# Mutating a nanobody against a DUF4936 protein

The target is a DUF4936 domain-containing protein from Betaproteobacteria.

Target sequence, possibly one domain of the protein: MQTLFVYYKLPVTEHDKWRPQVEAFQNELRQKWSGLSTSLMQRPEATPEGIETWMEIYSHEKGVTQEIMDSIAALAIAHGLPPKRMAEFFIPLR

Starting nanobody, numbered sequentially along the chain: DVQLQESGGGLVQAGGSLRLSCAASGSISRFTVMGWWRQAPGKEREFVARIMPTGSTLLADSVKGRFTISIDSAENTLALQMNRLKPEDTAVYYCFAVDDKAYWGQGTQVTVSS

This is the structural model for those sequences.
């Protein structure tokens, strides 16, 4: 069962701007995809240069399929989210 | 398979206006969102604007009040009206459309001279 991790860096000064936009984006995804679970996390501290790292986490009872991943990417584009979004799949430790 | 074709780019003086158009190979009513991103040389792509079938729009802060996004149902096109253009608006402008996945045009160059 694949879990998708999407992460990126943002200036701390833009935290309040982006938080509601990403939360609304994740709400929309949950409405579109029955059984999709989402969370939004960050590293505990920004860099000395004032850069935060955020992590979006996506899971589904049948795993995050390519169709779900494509939908996440397309909606991120449509919502104007920061474009340097890194994505990695993980599975439970075997 | 969807094809998107931008037109209307070109060279314009600062303070001037341009209108970009994006034509789709099929009916644009199939898409849940259409819009524009742009990319200046050596920079990351930047969101510009999007519109939904409901008429709801979102514009980037850098263009709000200067750009207007619209759909022309009769011509089956997406448009971006760009007013009070600045040199920093110089970029390749890409049309995008979204249904279950994203589609992109090839881009049209906009150059704003000082």
């Amino acid at each position: 069962m694949q879990t998708l991790f999407v992460y990126y860096k943002l200036p701390v000064t833009e935290h309040d701007k982006w938080r509601p936009q990403v939360e609304a984006f994740q709400n929309e995804l949950r409405q579109k995809w029955s059984g999709l679970s989402t969370s939004l996390m960050q590293r505990p501290e920004a860099t000395p240069e004032g850069i935060e790292t955020w992590m979006e986490i996506y899971s589904h009872e049948k795993g995050v399929t390519q169709e779900i991943m494509d939908s996440i990417a397309a909606l991120a584009i449509a919502h104007g989210l920061p474009p340097k979004r890194m994505a990695e799949f993980f599975i439970p430790l075997r | 398979d969807v094809q998107l074709q931008e037109s209307g780019g070109g060279l314009v003086q600062a303070g001037g206006s341009l209108r970009l158009s994006c034509a789709a190979s099929g009916s644009i009513s199939r898409f849940t969102v259409m819009g524009w991103w742009r990319q200046a040389p050596g920079k990351e792509r930047e969101f510009v604007a999007r519109i939904m079938p409901t008429g709801s729009t979102l514009l980037a802060d850098s263009v709000k009040g200067r750009f207007t996004i619209s759909i022309d149902s009769a011509e089956n096109t997406l448009a971006l009206q760009m007013n009070r253009l600045k040199p920093e608006d110089t970029a390749v402008y890409y049309c995008f459309a979204v249904d279950d996945k994203a589609y992109w045009g090839q881009g049209t160059q906009v150059t704003v001279s000082s």

All structures and binding effects described here are computed, and none has been measured.

## Step 1: Position 53

Q: What does p.Pro53Asn do in CDR2 of the starting design, our first reference?

A: Predicted affinity falls, and the mutant has no reliable bound pose. The binder's Pro53 has no steady contact with the target, so contacts don't explain the loss. Proline restricts the backbone and may help hold the loop in shape.

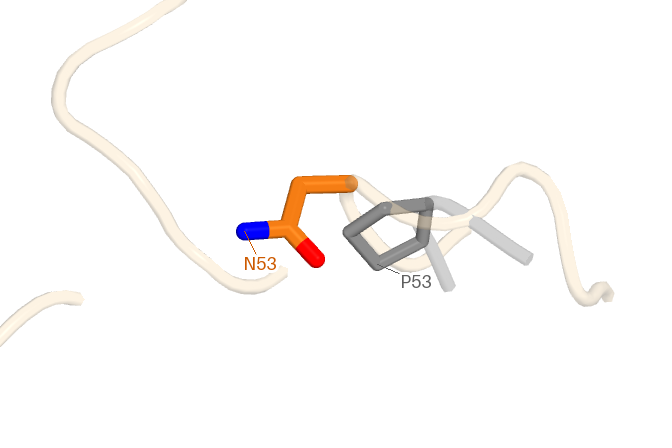
The binder's p.Pro53Asn, with the old side chain in gray and the new in orange; target residues, blue in these close-ups, are too distant to appear here. The close-ups each come from a single predicted structure, whose polar contacts are dashed; only those that persist from model to model count as bonds in the text.

## Step 2: Positions 96 and 100

Q: How does the CDR3 pair p.Phe96Ser/p.Asp100Gly fare?

A: Predicted affinity falls sharply, and the binder can't be placed with confidence. In the reference, Phe96 packs against the target's Ile77 and Ala78, while Asp100 forms a salt bridge with target Lys32 but also lies near the like-charged Glu67. Losing the aromatic ring is a plausible cause, though this pair alone can't separate the two mutations.

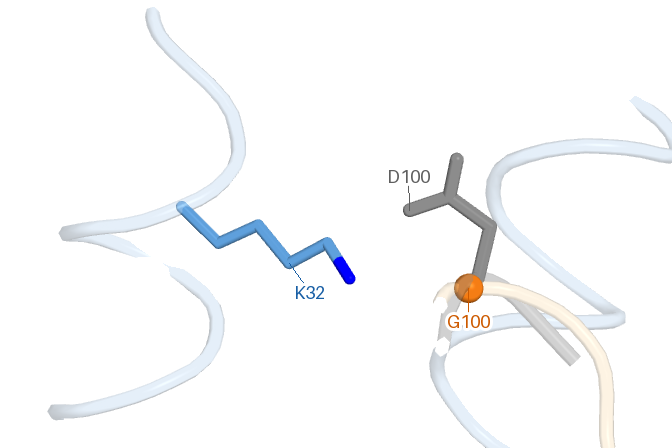
The p.Asp100Gly site near target Lys32, with the variant overlaid on the reference pose.

## Step 3: Positions 96 and 100

Q: What about p.Phe96Leu/p.Asp100Glu at the same sites?

A: Again there is a large fall in predicted affinity, with no dependable pose. Leucine stays hydrophobic and glutamate stays negative, but their shapes differ from the originals. Leucine may cover the target's Ile77 and Ala78 less well than a flat ring, or the longer acid may sit badly near target Glu67.

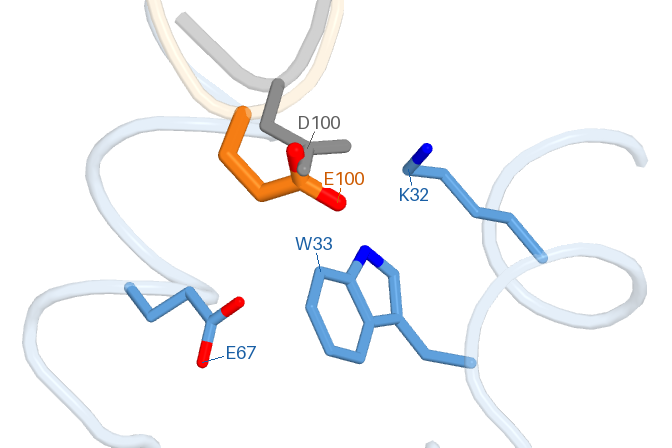
The p.Asp100Glu site with target Lys32, Trp33 and Glu67.

## Step 4: Position 33

Q: What happens with p.Val33Ile in CDR1?

A: Predicted affinity falls. The binder's Val33 packs against Ala78 on a target helix, and isoleucine does the same. The extra carbon finds no new partner and may crowd a spot that valine already fills, but the contacts alone don't account for the drop.

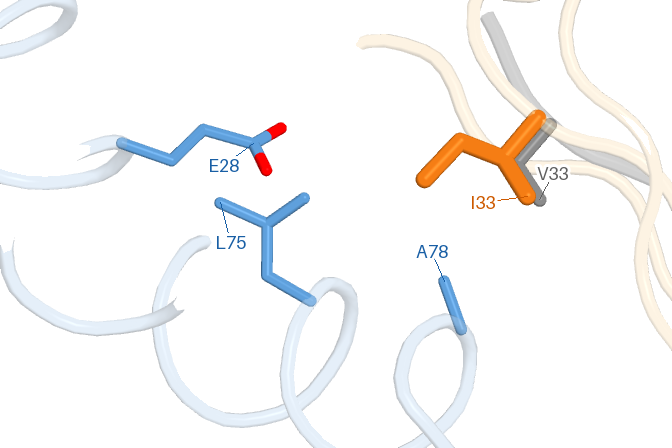
The p.Val33Ile site with target Glu28, Leu75 and Ala78.

## Step 5: Position 98

Q: What does the aromatic side chain of p.Val98Trp do in CDR3?

A: It brings a steep fall in predicted affinity, and the bound pose becomes uncertain. In the reference, Val98 rests against the target's Ala74. Alanine's short side chain lets a partner come close to the helix, and tryptophan is probably too bulky for that close approach.

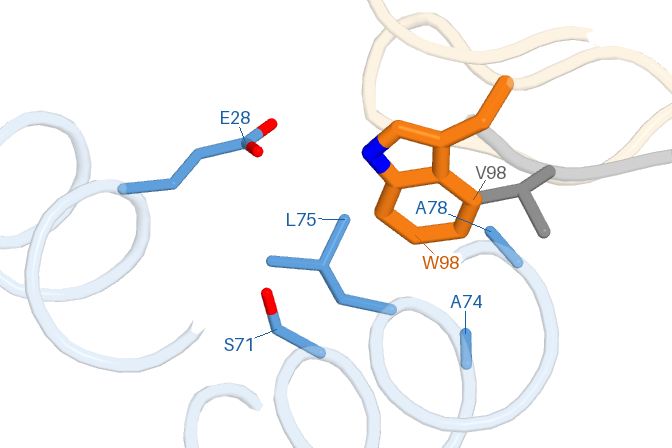
The p.Val98Trp site with target Glu28, Ser71, Ala74, Leu75 and Ala78.

## Step 6: Position 98

Q: And p.Val98Thr, which is about the size of valine?

A: Predicted affinity falls sharply here too, without a trustworthy pose. Threonine replaces one of valine's methyl groups with a hydroxyl, and the methyl of target Ala74 offers it no hydrogen bond. Together with step 5, this suggests that the position needs a side chain both compact and nonpolar.

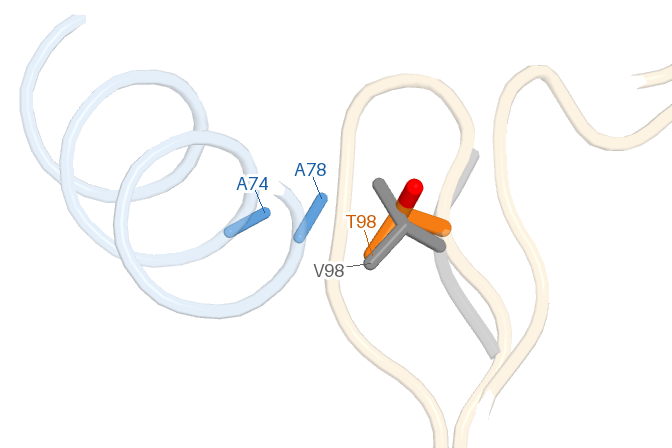
The p.Val98Thr site with target Ala74 and Ala78.

## Step 7: Position 58

Q: How does p.Leu58Lys in CDR2 compare with the reference?

A: Predicted affinity rises, and this mutant becomes the reference. The binder's Leu58 only grazes the target's His79. Lysine forms hydrogen bonds with target Gln21 and with the backbone of His79. Its long, flexible chain appears to deliver a donor group to polar partners that leucine cannot use.

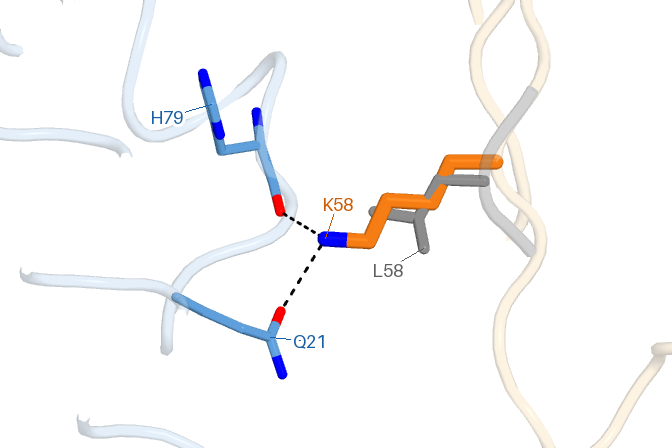
The p.Leu58Lys site with target Gln21 and His79.

## Step 8: Position 58

Q: What follows from p.Lys58Met in the new reference?

A: Predicted affinity falls, so lysine stays. Methionine is also long and flexible, but it has no amino group. Both hydrogen bonds disappear, leaving a glancing contact with target His79, much as with leucine. The benefit of lysine therefore seems to come from its tip.

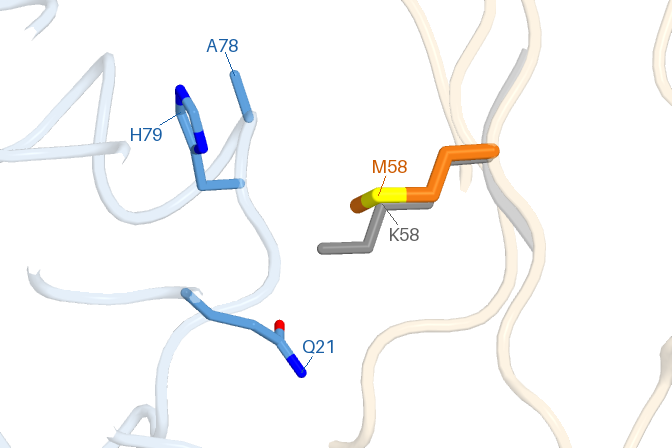
The p.Lys58Met site with target Gln21, Ala78 and His79.

## Step 9: Positions 99 and 101

Q: What is the effect of p.Asp99Tyr/p.Lys101Asn in CDR3?

A: The fall in predicted affinity is large. Tyr99 only brushes target Lys32, as Asp99 does, and Asn101 loses the light contact that Lys101 has with target Asp70 and Ala74.

Other parts of the interface shift too. The binder's Met52 gains packing against target His79, and its Asp61 gains a salt bridge with target Lys17. Meanwhile, binder Trp37 loses its packing with Gly80, Phe96 with Ile77, and Asp100 its salt bridge with Lys32. The new contacts apparently don't compensate, and neither mutation can be singled out here.

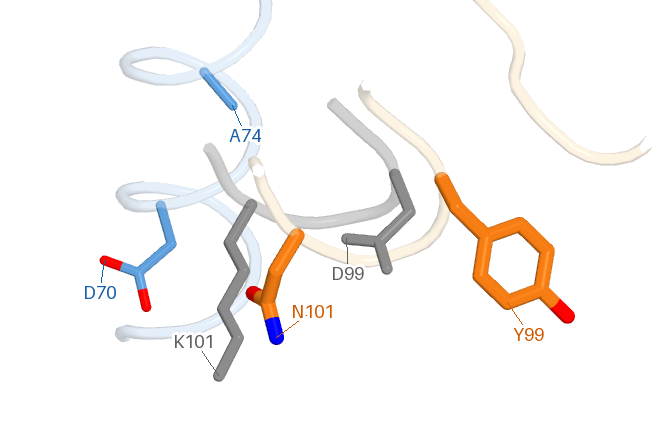
The p.Asp99Tyr/p.Lys101Asn sites with target Asp70 and Ala74.

## Step 10: Position 100

Q: What does p.Asp100Leu do on its own?

A: Predicted affinity stays about level, and the reference is unchanged. Leucine gives up the salt bridge with target Lys32 and only skims Lys32, Glu67, Asp70, Ser71 and Ala74. It also removes a negative charge near target Glu67. The lost attraction and the relieved repulsion may roughly cancel.

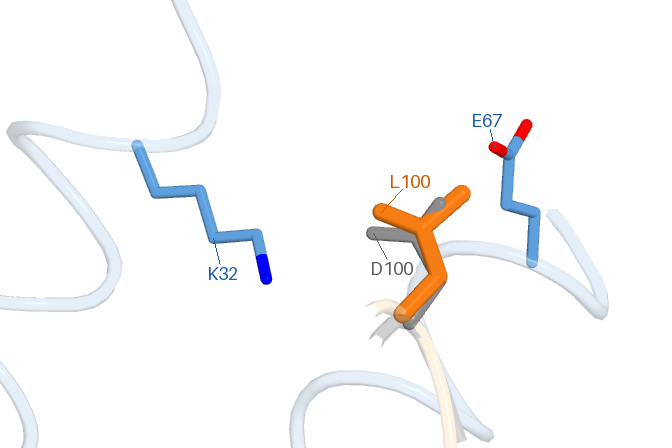
The p.Asp100Leu site with target Lys32 and Glu67.

## Step 11: Position 100

Q: And p.Asp100Gly on its own?

A: Predicted affinity rises, making this the new reference. Glycine also loses both the salt bridge and the repulsion, and makes only faint contact with target Asp70, Ser71 and Ala74. Next door, the binder's Lys101 now packs against Asp70.

Since leucine removes the same charge without a gain, glycine's small size or backbone freedom probably helps the loop settle. The result also points to p.Phe96Ser as the likely problem in step 2, although that design lacked Lys58.

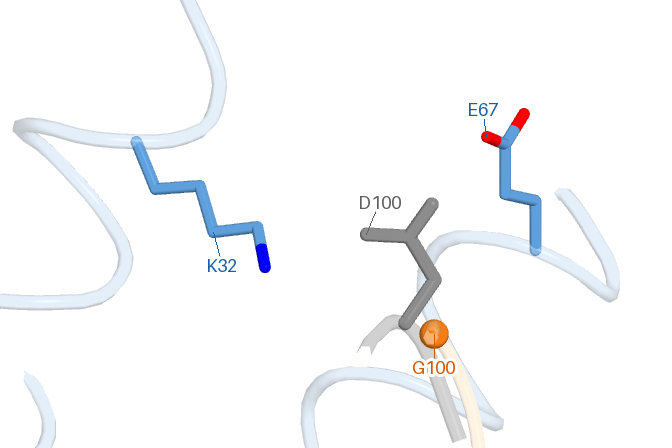
The p.Asp100Gly site with target Lys32 and Glu67.

## Step 12: Position 99

Q: How does the charge reversal p.Asp99Arg play out?

A: There is little change in predicted affinity, and the mutation is not carried forward. In this reference the binder's Asp99 has no steady target contact, and arginine makes none either. Charge seems to matter little at this spot in CDR3.

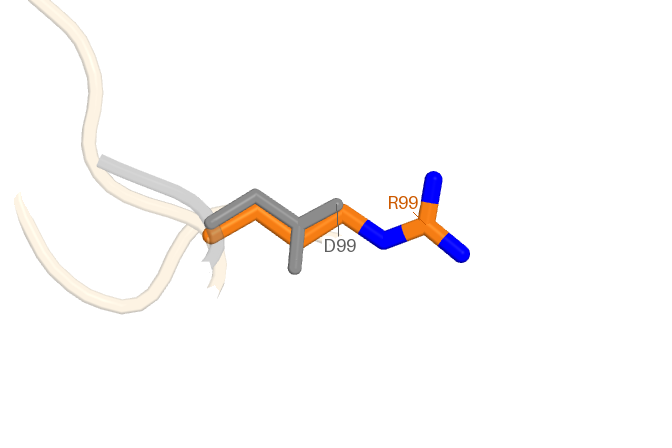
The p.Asp99Arg site, with no target residue near enough to draw.

## Step 13: Position 101

Q: What comes of p.Lys101Ser?

A: Predicted affinity falls a long way. The binder's Lys101 packs against target Asp70, whereas serine barely reaches Ala74. A long, positive side chain probably suits this acidic part of the helix better than a short, neutral one. That would also fit the loss in step 9, where asparagine took this position alongside another mutation.

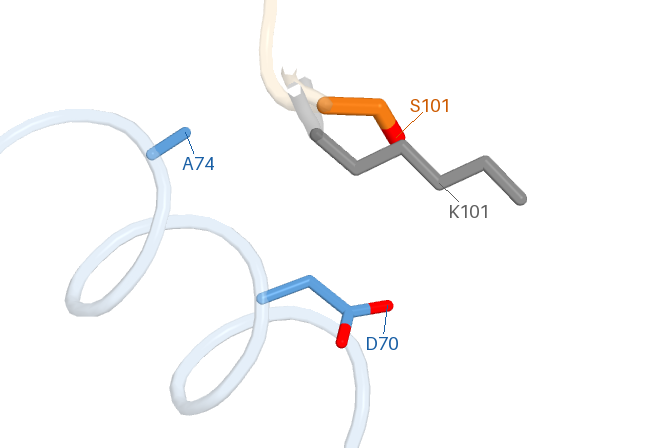
The p.Lys101Ser site with target Asp70 and Ala74.

## Step 14: Position 58

Q: What does a polar ring do here, with p.Lys58His?

A: Predicted affinity falls. Histidine loses the hydrogen bonds to target Gln21 and the His79 backbone, and keeps no steady contact. The binder's Arg50 picks up a hydrogen bond to the backbone of target Ala78, apparently not enough to compensate. Histidine can donate hydrogen bonds, but it likely lacks the reach of lysine.

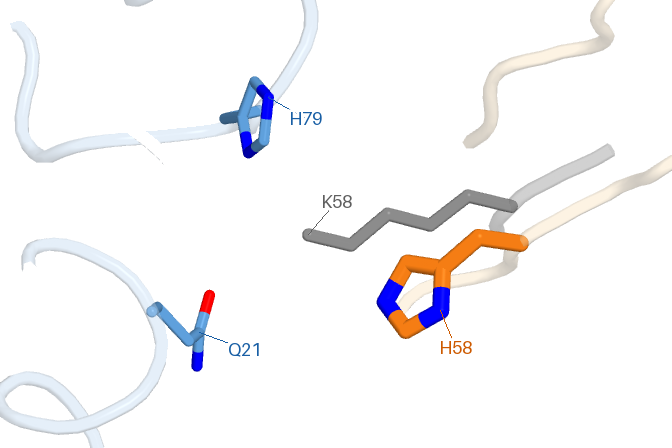
The p.Lys58His site with target Gln21 and His79.

## Step 15: Position 98

Q: How does p.Val98Ile compare with valine?

A: Predicted affinity holds about steady, so valine remains. Isoleucine keeps the packing against target Ala74 and extends it to Ala78. Unlike tryptophan and threonine, it is both modest in size and nonpolar, which may be why it is tolerated. The added contact brings no clear gain.

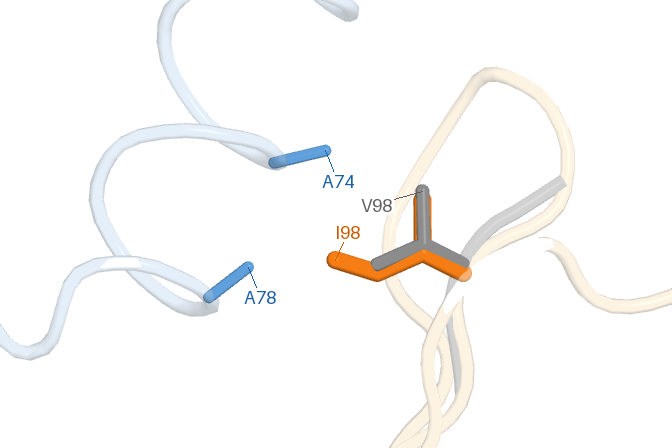
The p.Val98Ile site with target Ala74 and Ala78.

## Step 16: Positions 52 and 57

Q: What is the result of p.Met52Arg/p.Thr57Ile in CDR2?

A: Predicted affinity rises, and both mutations join the reference. Neither Met52 nor Thr57 has a steady target contact beforehand. Arg52 now forms a salt bridge with the target's Glu28, while Ile57 still has no steady partner. The new charge pair is a plausible explanation, but neither mutation is tested alone, so the gain belongs to the two together.

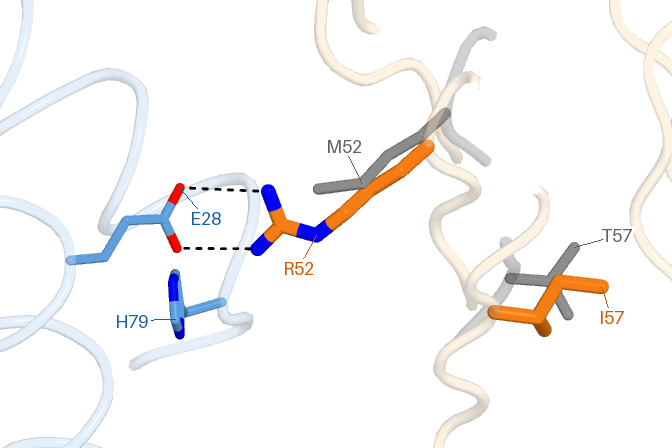
The p.Met52Arg/p.Thr57Ile sites with target Glu28 and His79.

## Step 17: Position 54

Q: What does p.Thr54Ser change in CDR2?

A: Predicted affinity is essentially unchanged, and the reference keeps threonine. Neither side chain makes steady contact with the target. Serine retains the hydroxyl and drops a methyl group that seems to do little at the interface.

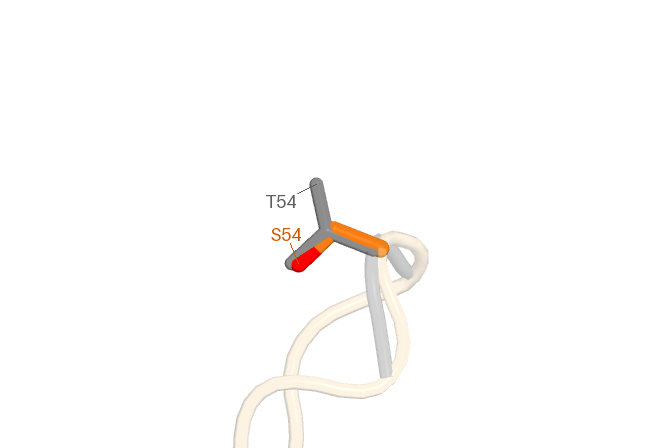
The p.Thr54Ser site, with no target residue within drawing range.

## The final design

The best design is the reference from step 16, carrying p.Met52Arg/p.Thr57Ile/p.Leu58Lys/p.Asp100Gly. Its predicted affinity is far above that of the starting nanobody, and its interface is modelled with confidence.

Final sequence: DVQLQESGGGLVQAGGSLRLSCAASGSISRFTVMGWWRQAPGKEREFVARIRPTGSIKLADSVKGRFTISIDSAENTLALQMNRLKPEDTAVYYCFAVDGKAYWGQGTQVTVSS

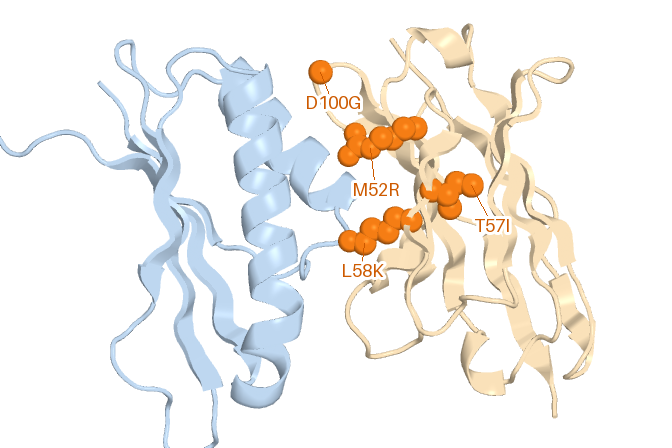
The final complex, with the target in pale blue, the binder in pale orange and the side chains that differ from the start as orange spheres.

## What this target wants

The predictions favor a close, nonpolar fit over the target's helical Ala74, Ile77 and Ala78. Binder Val33 meets Ala78, Phe96 covers Ile77 and Ala78, and Val98 and Ala102 rest on Ala74. Valine is preferred over isoleucine at 33, while either works at 98. Phenylalanine looks worth keeping at 96, although it is only replaced in double mutants.

The binder's framework also contributes, though no step mutates it. Trp37 forms a hydrogen bond with the backbone of target Ile77 and packs against Ile77, Gly80 and Pro83. Trp104 lies against target Ile77, Phe47 meets Gly80, and Glu44 forms a salt bridge with Lys84.

Around this core, the predictions favor long, positive side chains: Lys58 for target Gln21 and the His79 backbone, Lys101 for Asp70, and Arg52, introduced together with Ile57, for Glu28. Glycine does best of the residues tried at binder position 100, even though it gives up a salt bridge.

The predictions argue against bulky or polar residues at binder position 98, short neutral ones at 101, side chains at 58 that can't match lysine's hydrogen bonds, and asparagine in place of Pro53.